# Reshaping a nanobody against an RNase H type-1 domain-containing protein

The surface our nanobody covered ran along one face of a helix, across a neighbouring loop and onto the strands beside it, mixing hydrophobic side chains with acidic ones. It belonged to an RNase H type-1 domain-containing protein from Gammaproteobacteria. Nothing here was measured: every structure and every effect was predicted.

Here is the target sequence, which may be just one domain of the protein: MTERHLEHKETLSNGCNIKVKAEILKDGSLGMFIGVYRPDGSVINENHDPRPHMMDMEAAMDWGIDIAKGIGNSQRSL

And here is the starting nanobody: EVQLVESGGGLVQPGRSLTLSCAASGFTDSNTPAGWYRQAPGKQRELVAAIGDHLNVYIDSVRGRFTISRDNAKNSIYLQMNSLRPEDTALYYCARYGLSLGSSKWRTYWGQGTQVTVSS

The two are predicted to dock like this:
């Protein structure tokens, strides 16, 4: 097992880009990054949660993607 | 058995405040991520706010007006909604990502919703 992280990038239908990463930190816990960007690449939101209290990397990715999509899809003006 | 029970909704005039509560039971860990979502008639359910151990996230339309919080000892999450507007009218759901007692599969659990109506 060489994979210690998962990453998801997606362009939403309104043109926002999302980036979600889950990784195993040095202390063995699971960390999360959630990024949401305008089509021009400017930042709408970037968040890091080093301890989301999730033990499953797939579950953490699903949660993070859902949050990133929620932020991106809520944009009224891009 | 997992339960999420929302309360605190109601009919209020624009500019007023409400506090939503969500009591959780049946989870193995009270510290898992949680959030508030809303669905207005004819619209898709949308994120309002989410809370994790180190961060709070809000959609732009509620930032500065709504505050998500939680009390892990009471297994509860809250949404303080100030300066309410007619466009905040929706059925508000709490959601929690976690693992039920007796289960090995992580999933999102949802409450039944509490109605918030903001009208003159």
């Amino acid at each position: 097992m060489t994979e210690r992280h998962l990453e998801h990038k997606e362009t939403l239908s309104n043109g926002c880009n999302i980036k979600v990463k889950a990784e195993i930190l040095k202390d063995g816990s699971l960390g999360m990054f959630i990024g949401v960007y305008r089509p021009d690449g400017s930042v709408i939101n970037e968040n890091h949660d080093p301890r989301p209290h999730m033990m499953d990397m797939e579950a953490a990715m699903d949660w993070g993607i859902d949050i990133a999509k929620g932020i991106g899809n809520s944009q009224r003006s891009l | 058995e997992v339960q999420l029970v929302e309360s605190g909704g109601g009919l209020v005039q624009p500019g007023r405040s409400l506090t939503l509560s969500c009591a959780a039971s049946g989870f193995t860990d009270s510290n898992t991520p949680a959030g508030w979502y809303r669905q207005a008639p004819g619209k898709q359910r949308e994120l309002v706010a989410a809370i994790g151990d180190h961060l709070n996230v809000y959609i732009d339309s509620v930032r500065g007006r709504f505050t998500i919080s939680r009390d892990n000892a009471k297994n509860s999450i809250y949404l303080q909604m100030n300066s309410l507007r007619p466009e905040d009218t929706a059925l508000y759901y709490c959601a929690r990502y976690g693992l039920s007692l007796g289960s090995s599969k992580w999933r999102t659990y949802w409450g039944q919703g509490t109605q918030v109506t903001v009208s003159s």

Numbering is sequential along each chain and follows no antibody scheme. At the start, the binder's P33, Y97 and W106 gathered around target M54, with the first two also touching target W63. The binder's CDR2 ran past target N47 and D49, while its framework residues Y37 and L47 met the helix. We'll compare each candidate with the template, meaning the best design up to that point.

## G52->Y, L55->V and I59->L

The first candidate combined G52->Y, L55->V and I59->L in CDR2, and the result was a large predicted loss. In the template, G52 grazed target D49, L55 rested on target N47 and D49, and I59 met target S74. The candidate could not be placed reliably, so we have no new contacts to inspect. A tyrosine may have been too bulky for the glycine's spot, but that is an inference.

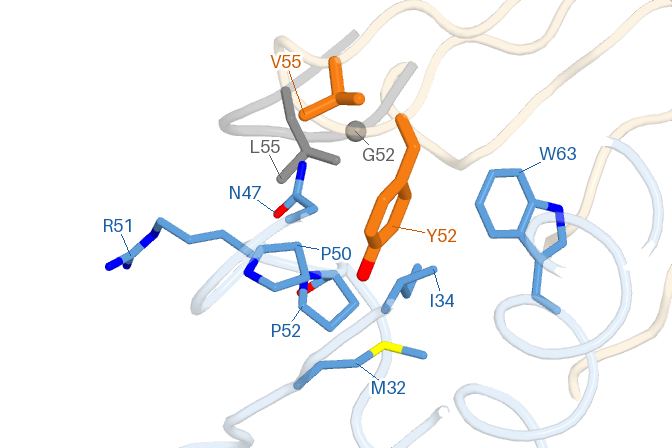
G52->Y and L55->V near target N47, P52 and W63, with old side chains in gray, new ones in orange and target residues in blue. In every panel, a dashed line is a polar contact in that particular model; some don't hold up in repeat predictions, and the text doesn't count them.

## Y97->D and W106->L

Over in CDR3, Y97->D with W106->L also brought a large predicted loss. Both aromatic rings had lain against target M54 and A59, with Y97 reaching target W63 and W106 reaching target D56. No dependable complex emerged without them, plausibly because the smaller replacements left this hydrophobic patch poorly covered.

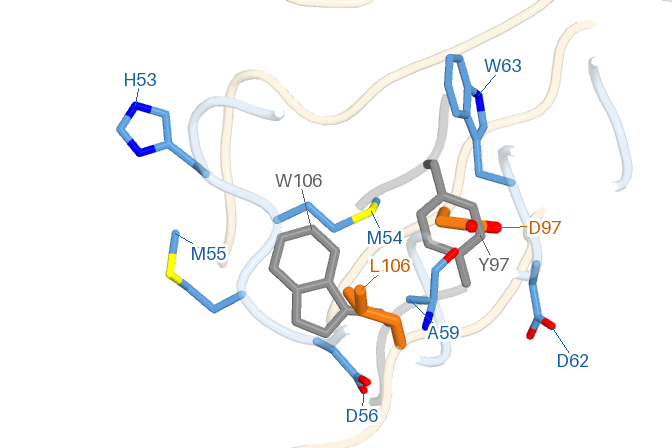
Y97->D and W106->L beside target M54, D56, A59 and W63.

## Y97->D

On its own, Y97->D was enough for a large predicted loss. Even with the binder's W106 intact, the binding mode was uncertain. Aspartate is short, charged and costly to strip of water, which probably made it a poor partner for target M54, A59 and W63.

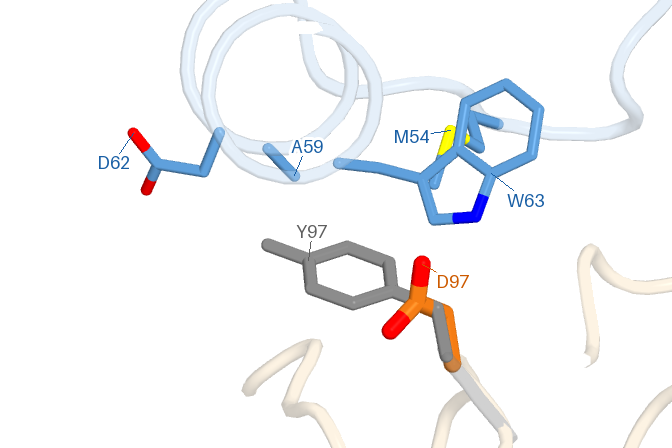
Y97->D laid onto the template's pose, with target M54, A59, D62 and W63.

## N31->H and P33->L

The CDR1 pair N31->H and P33->L left the prediction essentially unchanged, so the template stayed. Histidine leaned on target H53 just as asparagine had. Leucine kept the proline's contacts with target P52 and W63 but let go of target M54. Apparently another aliphatic side chain could do much the same job here.

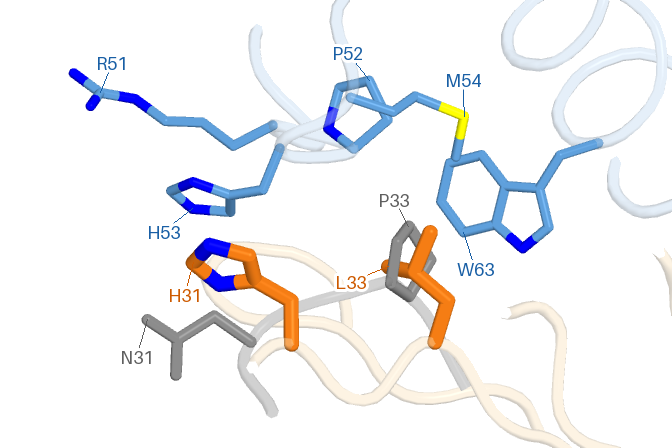
N31->H and P33->L with target P52, H53, M54 and W63.

## P33->F, L55->Y and I59->N

Next came P33->F, L55->Y and I59->N, a predicted loss. The phenylalanine traded target M54 for D49, the tyrosine held target N47 but not D49, and the asparagine stayed on target S74. Binder N31 and D53 both came off target H53. New hydrogen bonds, from binder D60 to target S74 and from binder Y97 to the backbone of target A60, evidently did not compensate.

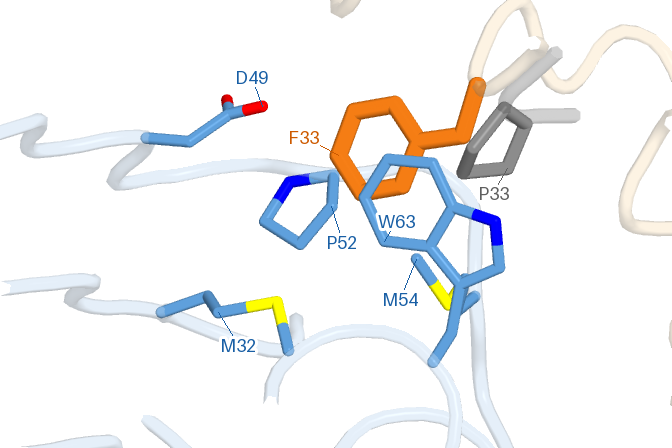
P33->F among target D49, P52, M54 and W63.

## G52->R and Y97->R

Two arginines, G52->R and Y97->R, produced a predicted loss. R52 reached target P52 and W63. R97 kept target W63 but left M54 and A59 for target D62 and a salt bridge with target D66. Binder H54 also lost target P50, and binder W106 lost target D56. The new charge pair may have been a poor exchange for hydrophobic packing.

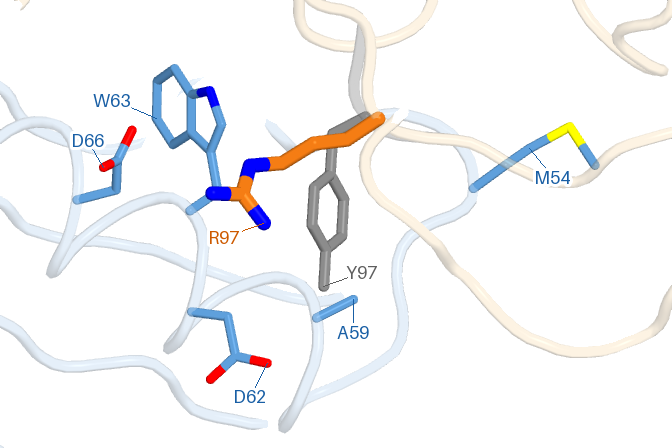
Y97->R with target M54, D62, W63 and D66.

## T32->Q

The single mutation T32->Q made no appreciable predicted difference and was not kept. This CDR1 threonine had only brushed target P52 and H53, and glutamine brushed just the histidine, so little seemed to depend on the side chain.

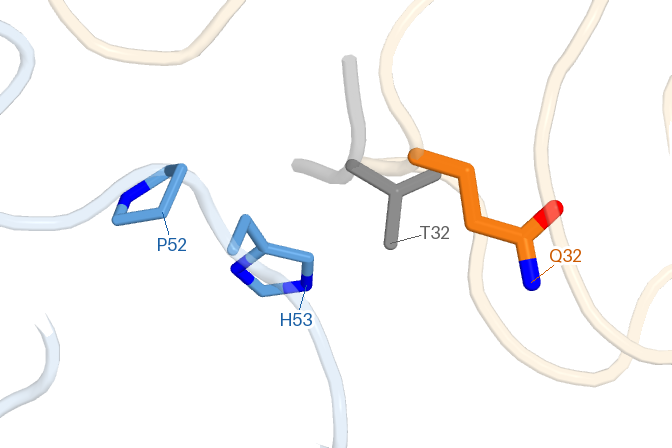
T32->Q next to target P52 and H53.

## D29->H and H54->R

With D29->H and H54->R, we saw a large predicted loss. Binder D29 had scarcely reached target H53, whereas binder H54 had sat against target D49 and P50. That makes the CDR2 mutation the likelier cause, although there was no trustworthy structure to check. Notice that placing arginine near an aspartate guaranteed nothing.

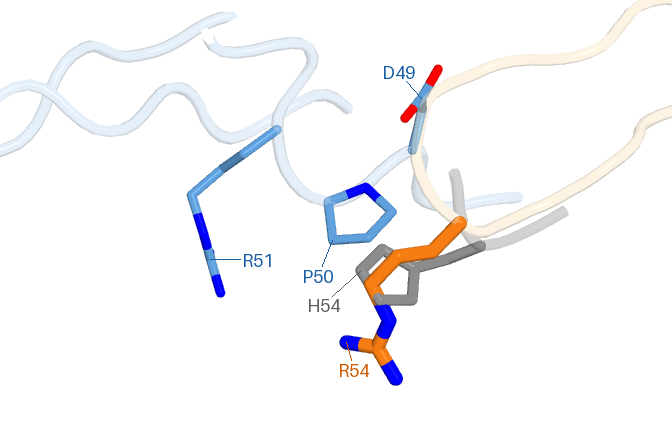
H54->R alongside target D49, P50 and R51.

## D53->G, L55->R and Y97->R

The candidate carrying D53->G, L55->R and Y97->R suffered a large predicted loss. Binder D53 had touched target H53 and hydrogen-bonded through its backbone to target D49, L55 had covered target N47 and D49, and Y97 had occupied the hydrophobic patch. No convincing arrangement replaced these contacts. Loosening CDR2 while charging two packing positions may have disturbed too much at once.

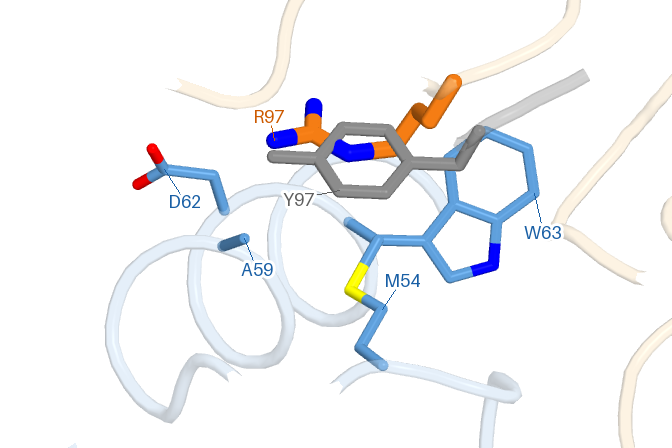
Y97->R near target M54, A59, D62 and W63.

## P33->I and G52->R

Pairing P33->I with G52->R led to another large predicted loss. The proline had nestled against target P52, M54 and W63, and the new complex was too uncertain to interpret. Recall that binder R52 had earlier reached target P52 and W63 too, so it may have competed with the branched isoleucine for space.

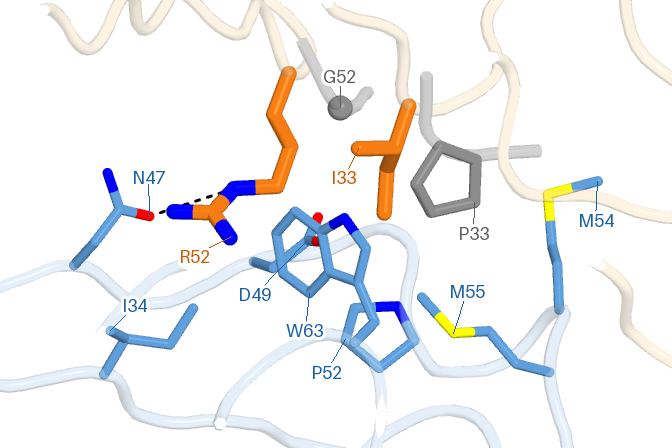
P33->I and G52->R around target D49, P52, M54 and W63.

## H54->F and L55->H

The adjacent CDR2 mutations H54->F and L55->H came out as a predicted loss. Phenylalanine stayed on target D49 and shifted from target P50 to R51. The new histidine only skimmed target N47, where leucine had covered both N47 and D49. That thinner packing may have outweighed a new hydrogen bond between binder N31 and target H53.

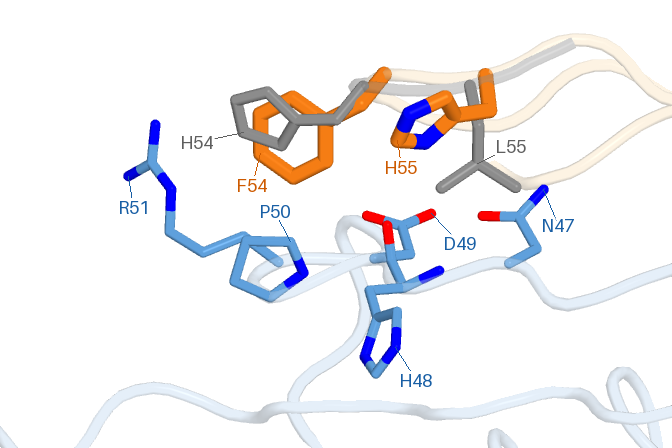
H54->F and L55->H along the target stretch from N47 to R51.

## D29->N, G52->Y and V57->H

For D29->N, G52->Y and V57->H, the predicted loss was large. Binder D29 and G52 had made only glancing contacts, while V57 had rested on target I71 in the helix. As with the earlier tyrosine at position 52, the nanobody found no reliable placement. Crowding there is one explanation, and a polar histidine facing the target's isoleucine is another.

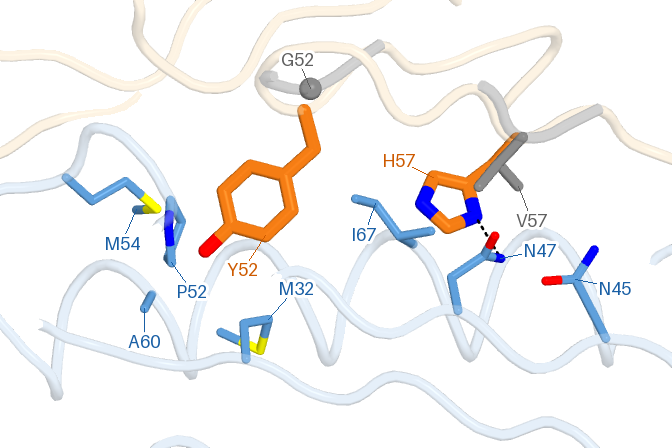
G52->Y and V57->H with target N45, N47, P52 and I67.

## D53->L, L55->T and Y97->F

Together, D53->L, L55->T and Y97->F gave a predicted loss. Leucine preserved the backbone hydrogen bond to target D49 but moved from target H53 to R51 and P52, and threonine retained only target N47. Phenylalanine matched the tyrosine's contacts with target M54, A59 and W63. Suspicion therefore falls on CDR2, though none of the three was tested alone.

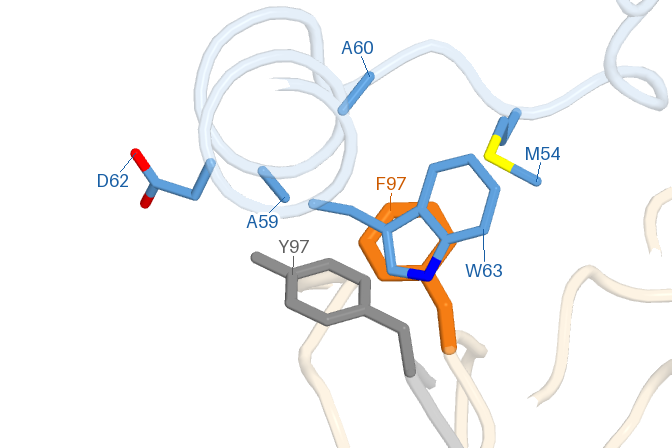
Y97->F beside target M54, A59 and W63.

## D29->S, N56->T and S104->G

One mutation in each CDR, D29->S, N56->T and S104->G, delivered a predicted gain, and all three entered the template. None of the new residues touched the target consistently, and of the old ones only D29 had grazed it, at target H53. Elsewhere, binder P33 and Y97 picked up target M55, while binder A50 lost target I67. The loops may have settled differently, but direct contacts do not explain this gain.

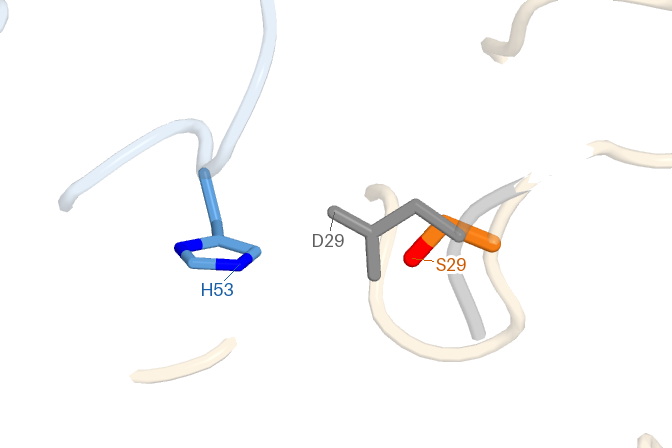
D29->S and target H53.

## P33->M and W106->F

Against the new template, P33->M with W106->F was a predicted loss. Methionine kept target P52 and W63 and exchanged target M55 for M54. Phenylalanine stayed on target M55 and A59, but lost the tryptophan's packing and hydrogen bond with target M54. Its smaller ring has no NH to offer that residue's backbone, which could account for part of the loss.

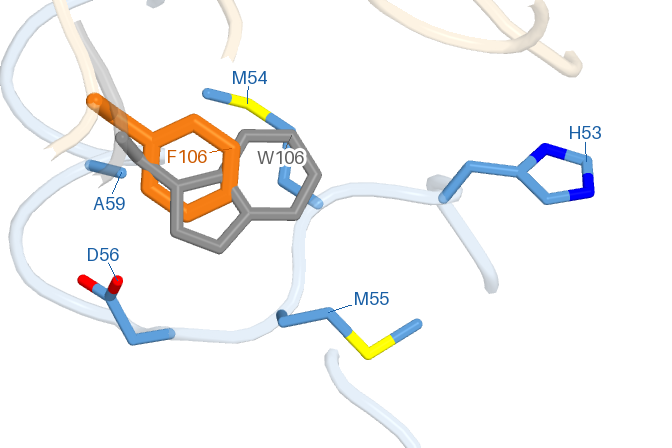
W106->F with target M54, M55, D56 and A59.

## Y97->I

Y97->I alone yielded a predicted gain and was carried forward. Isoleucine touched target M55 and W63, just as tyrosine had in the template, so the partners themselves do not tell us why. Perhaps a compact aliphatic side chain fitted between them more comfortably than a long ring with a polar tip.

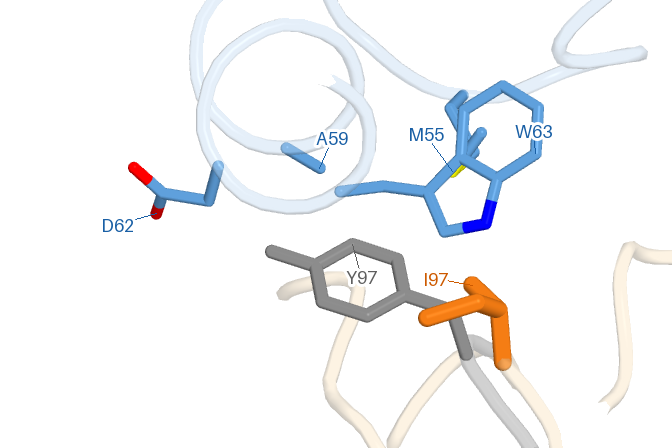
Y97->I among target M55, A59, D62 and W63.

## I97->E and W106->Y

I97->E and W106->Y, both in CDR3, resulted in a predicted loss. Both positions lost target M55, leaving glutamate on target M54 and W63 and tyrosine on target M54 and A59. As with aspartate earlier, a carboxylate probably sat badly on a hydrophobic patch bordered by acidic residues, although removing the tryptophan may have contributed.

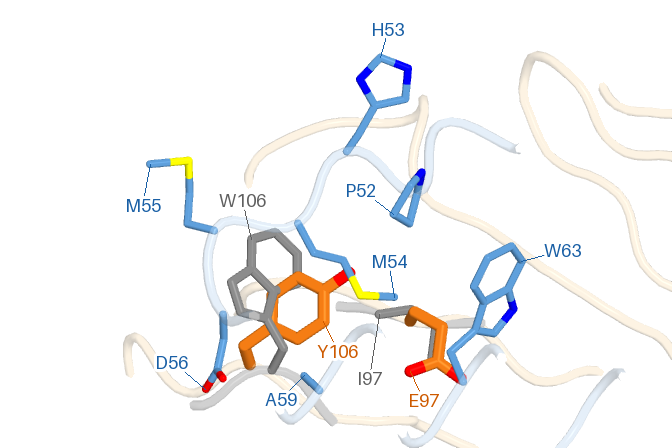
I97->E and W106->Y near target M54, M55, A59 and W63.

## T108->R

T108->R was predicted to be roughly neutral, and the template stood. This CDR3 threonine had made no lasting contact, whereas arginine lay against target D66 and formed a salt bridge with it. Binder T32 also gained target H53, and binder P33 gained target P52. The cost of desolvating and ordering a long charged side chain may have cancelled the benefit.

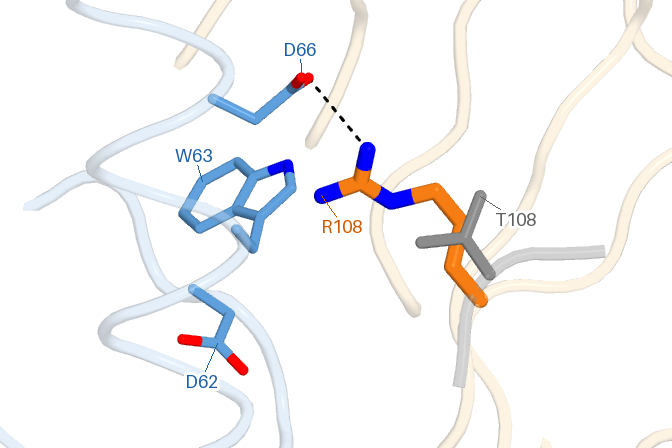
T108->R with target D62, W63 and D66.

## I97->M and T108->R

Combining I97->M with T108->R produced a predicted gain, and both were kept. Methionine held target W63 and switched from target M55 to M54, while arginine again paired with target D66. Binder P33 gained target P52, and the backbones of binder D53 and target R51 formed a hydrogen bond. Since arginine alone had been neutral, the flexible methionine seems to have made the difference, though we cannot say whether it needed the arginine.

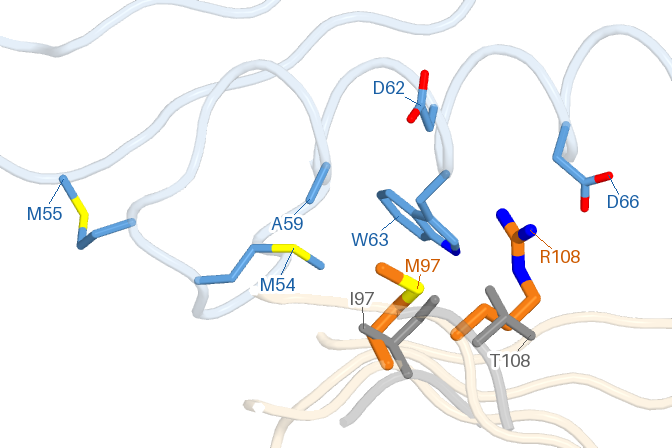
I97->M and T108->R beside target M54, M55, W63 and D66.

## The resulting nanobody

That last candidate was the best overall. It carried D29->S, N56->T, Y97->M, S104->G and T108->R, which amounted to a large predicted gain over the start, with a confidently modelled interface.

Here is its sequence: EVQLVESGGGLVQPGRSLTLSCAASGFTSSNTPAGWYRQAPGKQRELVAAIGDHLTVYIDSVRGRFTISRDNAKNSIYLQMNSLRPEDTALYYCARMGLSLGSGKWRRYWGQGTQVTVSS

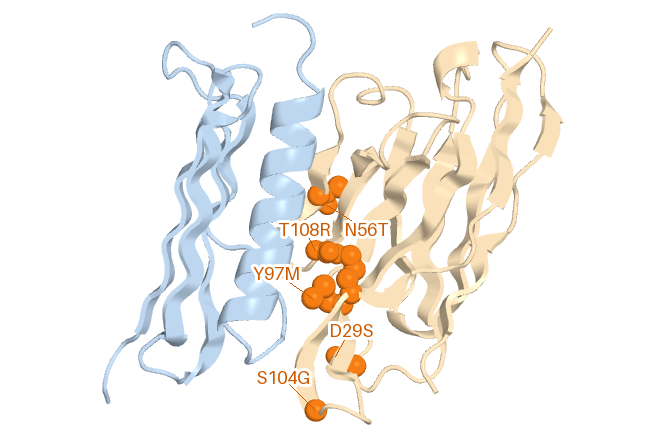
The whole final complex, with the target in pale blue, the binder in pale orange and the side chains that differ from the start as orange spheres.

## What this target wanted from a binder

So what did the predictions favour? Above all, they favoured hydrophobic cover for target M54, M55 and W63, supplied by binder positions 33, 97 and 106. At 97, isoleucine improved on tyrosine, and methionine did best when accompanied by an R108 that paired with target D66. Proline served at 33, with leucine tolerated. Tryptophan remained the choice at 106, although its replacements were only tried alongside other mutations.

In CDR2, the predictions favoured keeping a glycine at 52, the hydrogen-bonding D53 and H54 against the target's loop, and an aliphatic L55 on target N47, P50 and W63. Along the helix, binder L47, V57 and I59 provided nonpolar packing, while binder Y37 and D60 hydrogen-bonded to target D66 and Q75. The three framework residues among these were never varied. Away from direct contact, the binder's S29, T56 and G104 helped as a group.

The clearest thing to avoid was an acidic residue at binder position 97. Every candidate with arginine there, a bulky residue at 52 or a replacement for L55 also gave a predicted loss, though always with other mutations present. And a salt bridge to target D66 was not enough by itself: it accompanied a predicted gain only when methionine at 97 covered the hydrophobic patch.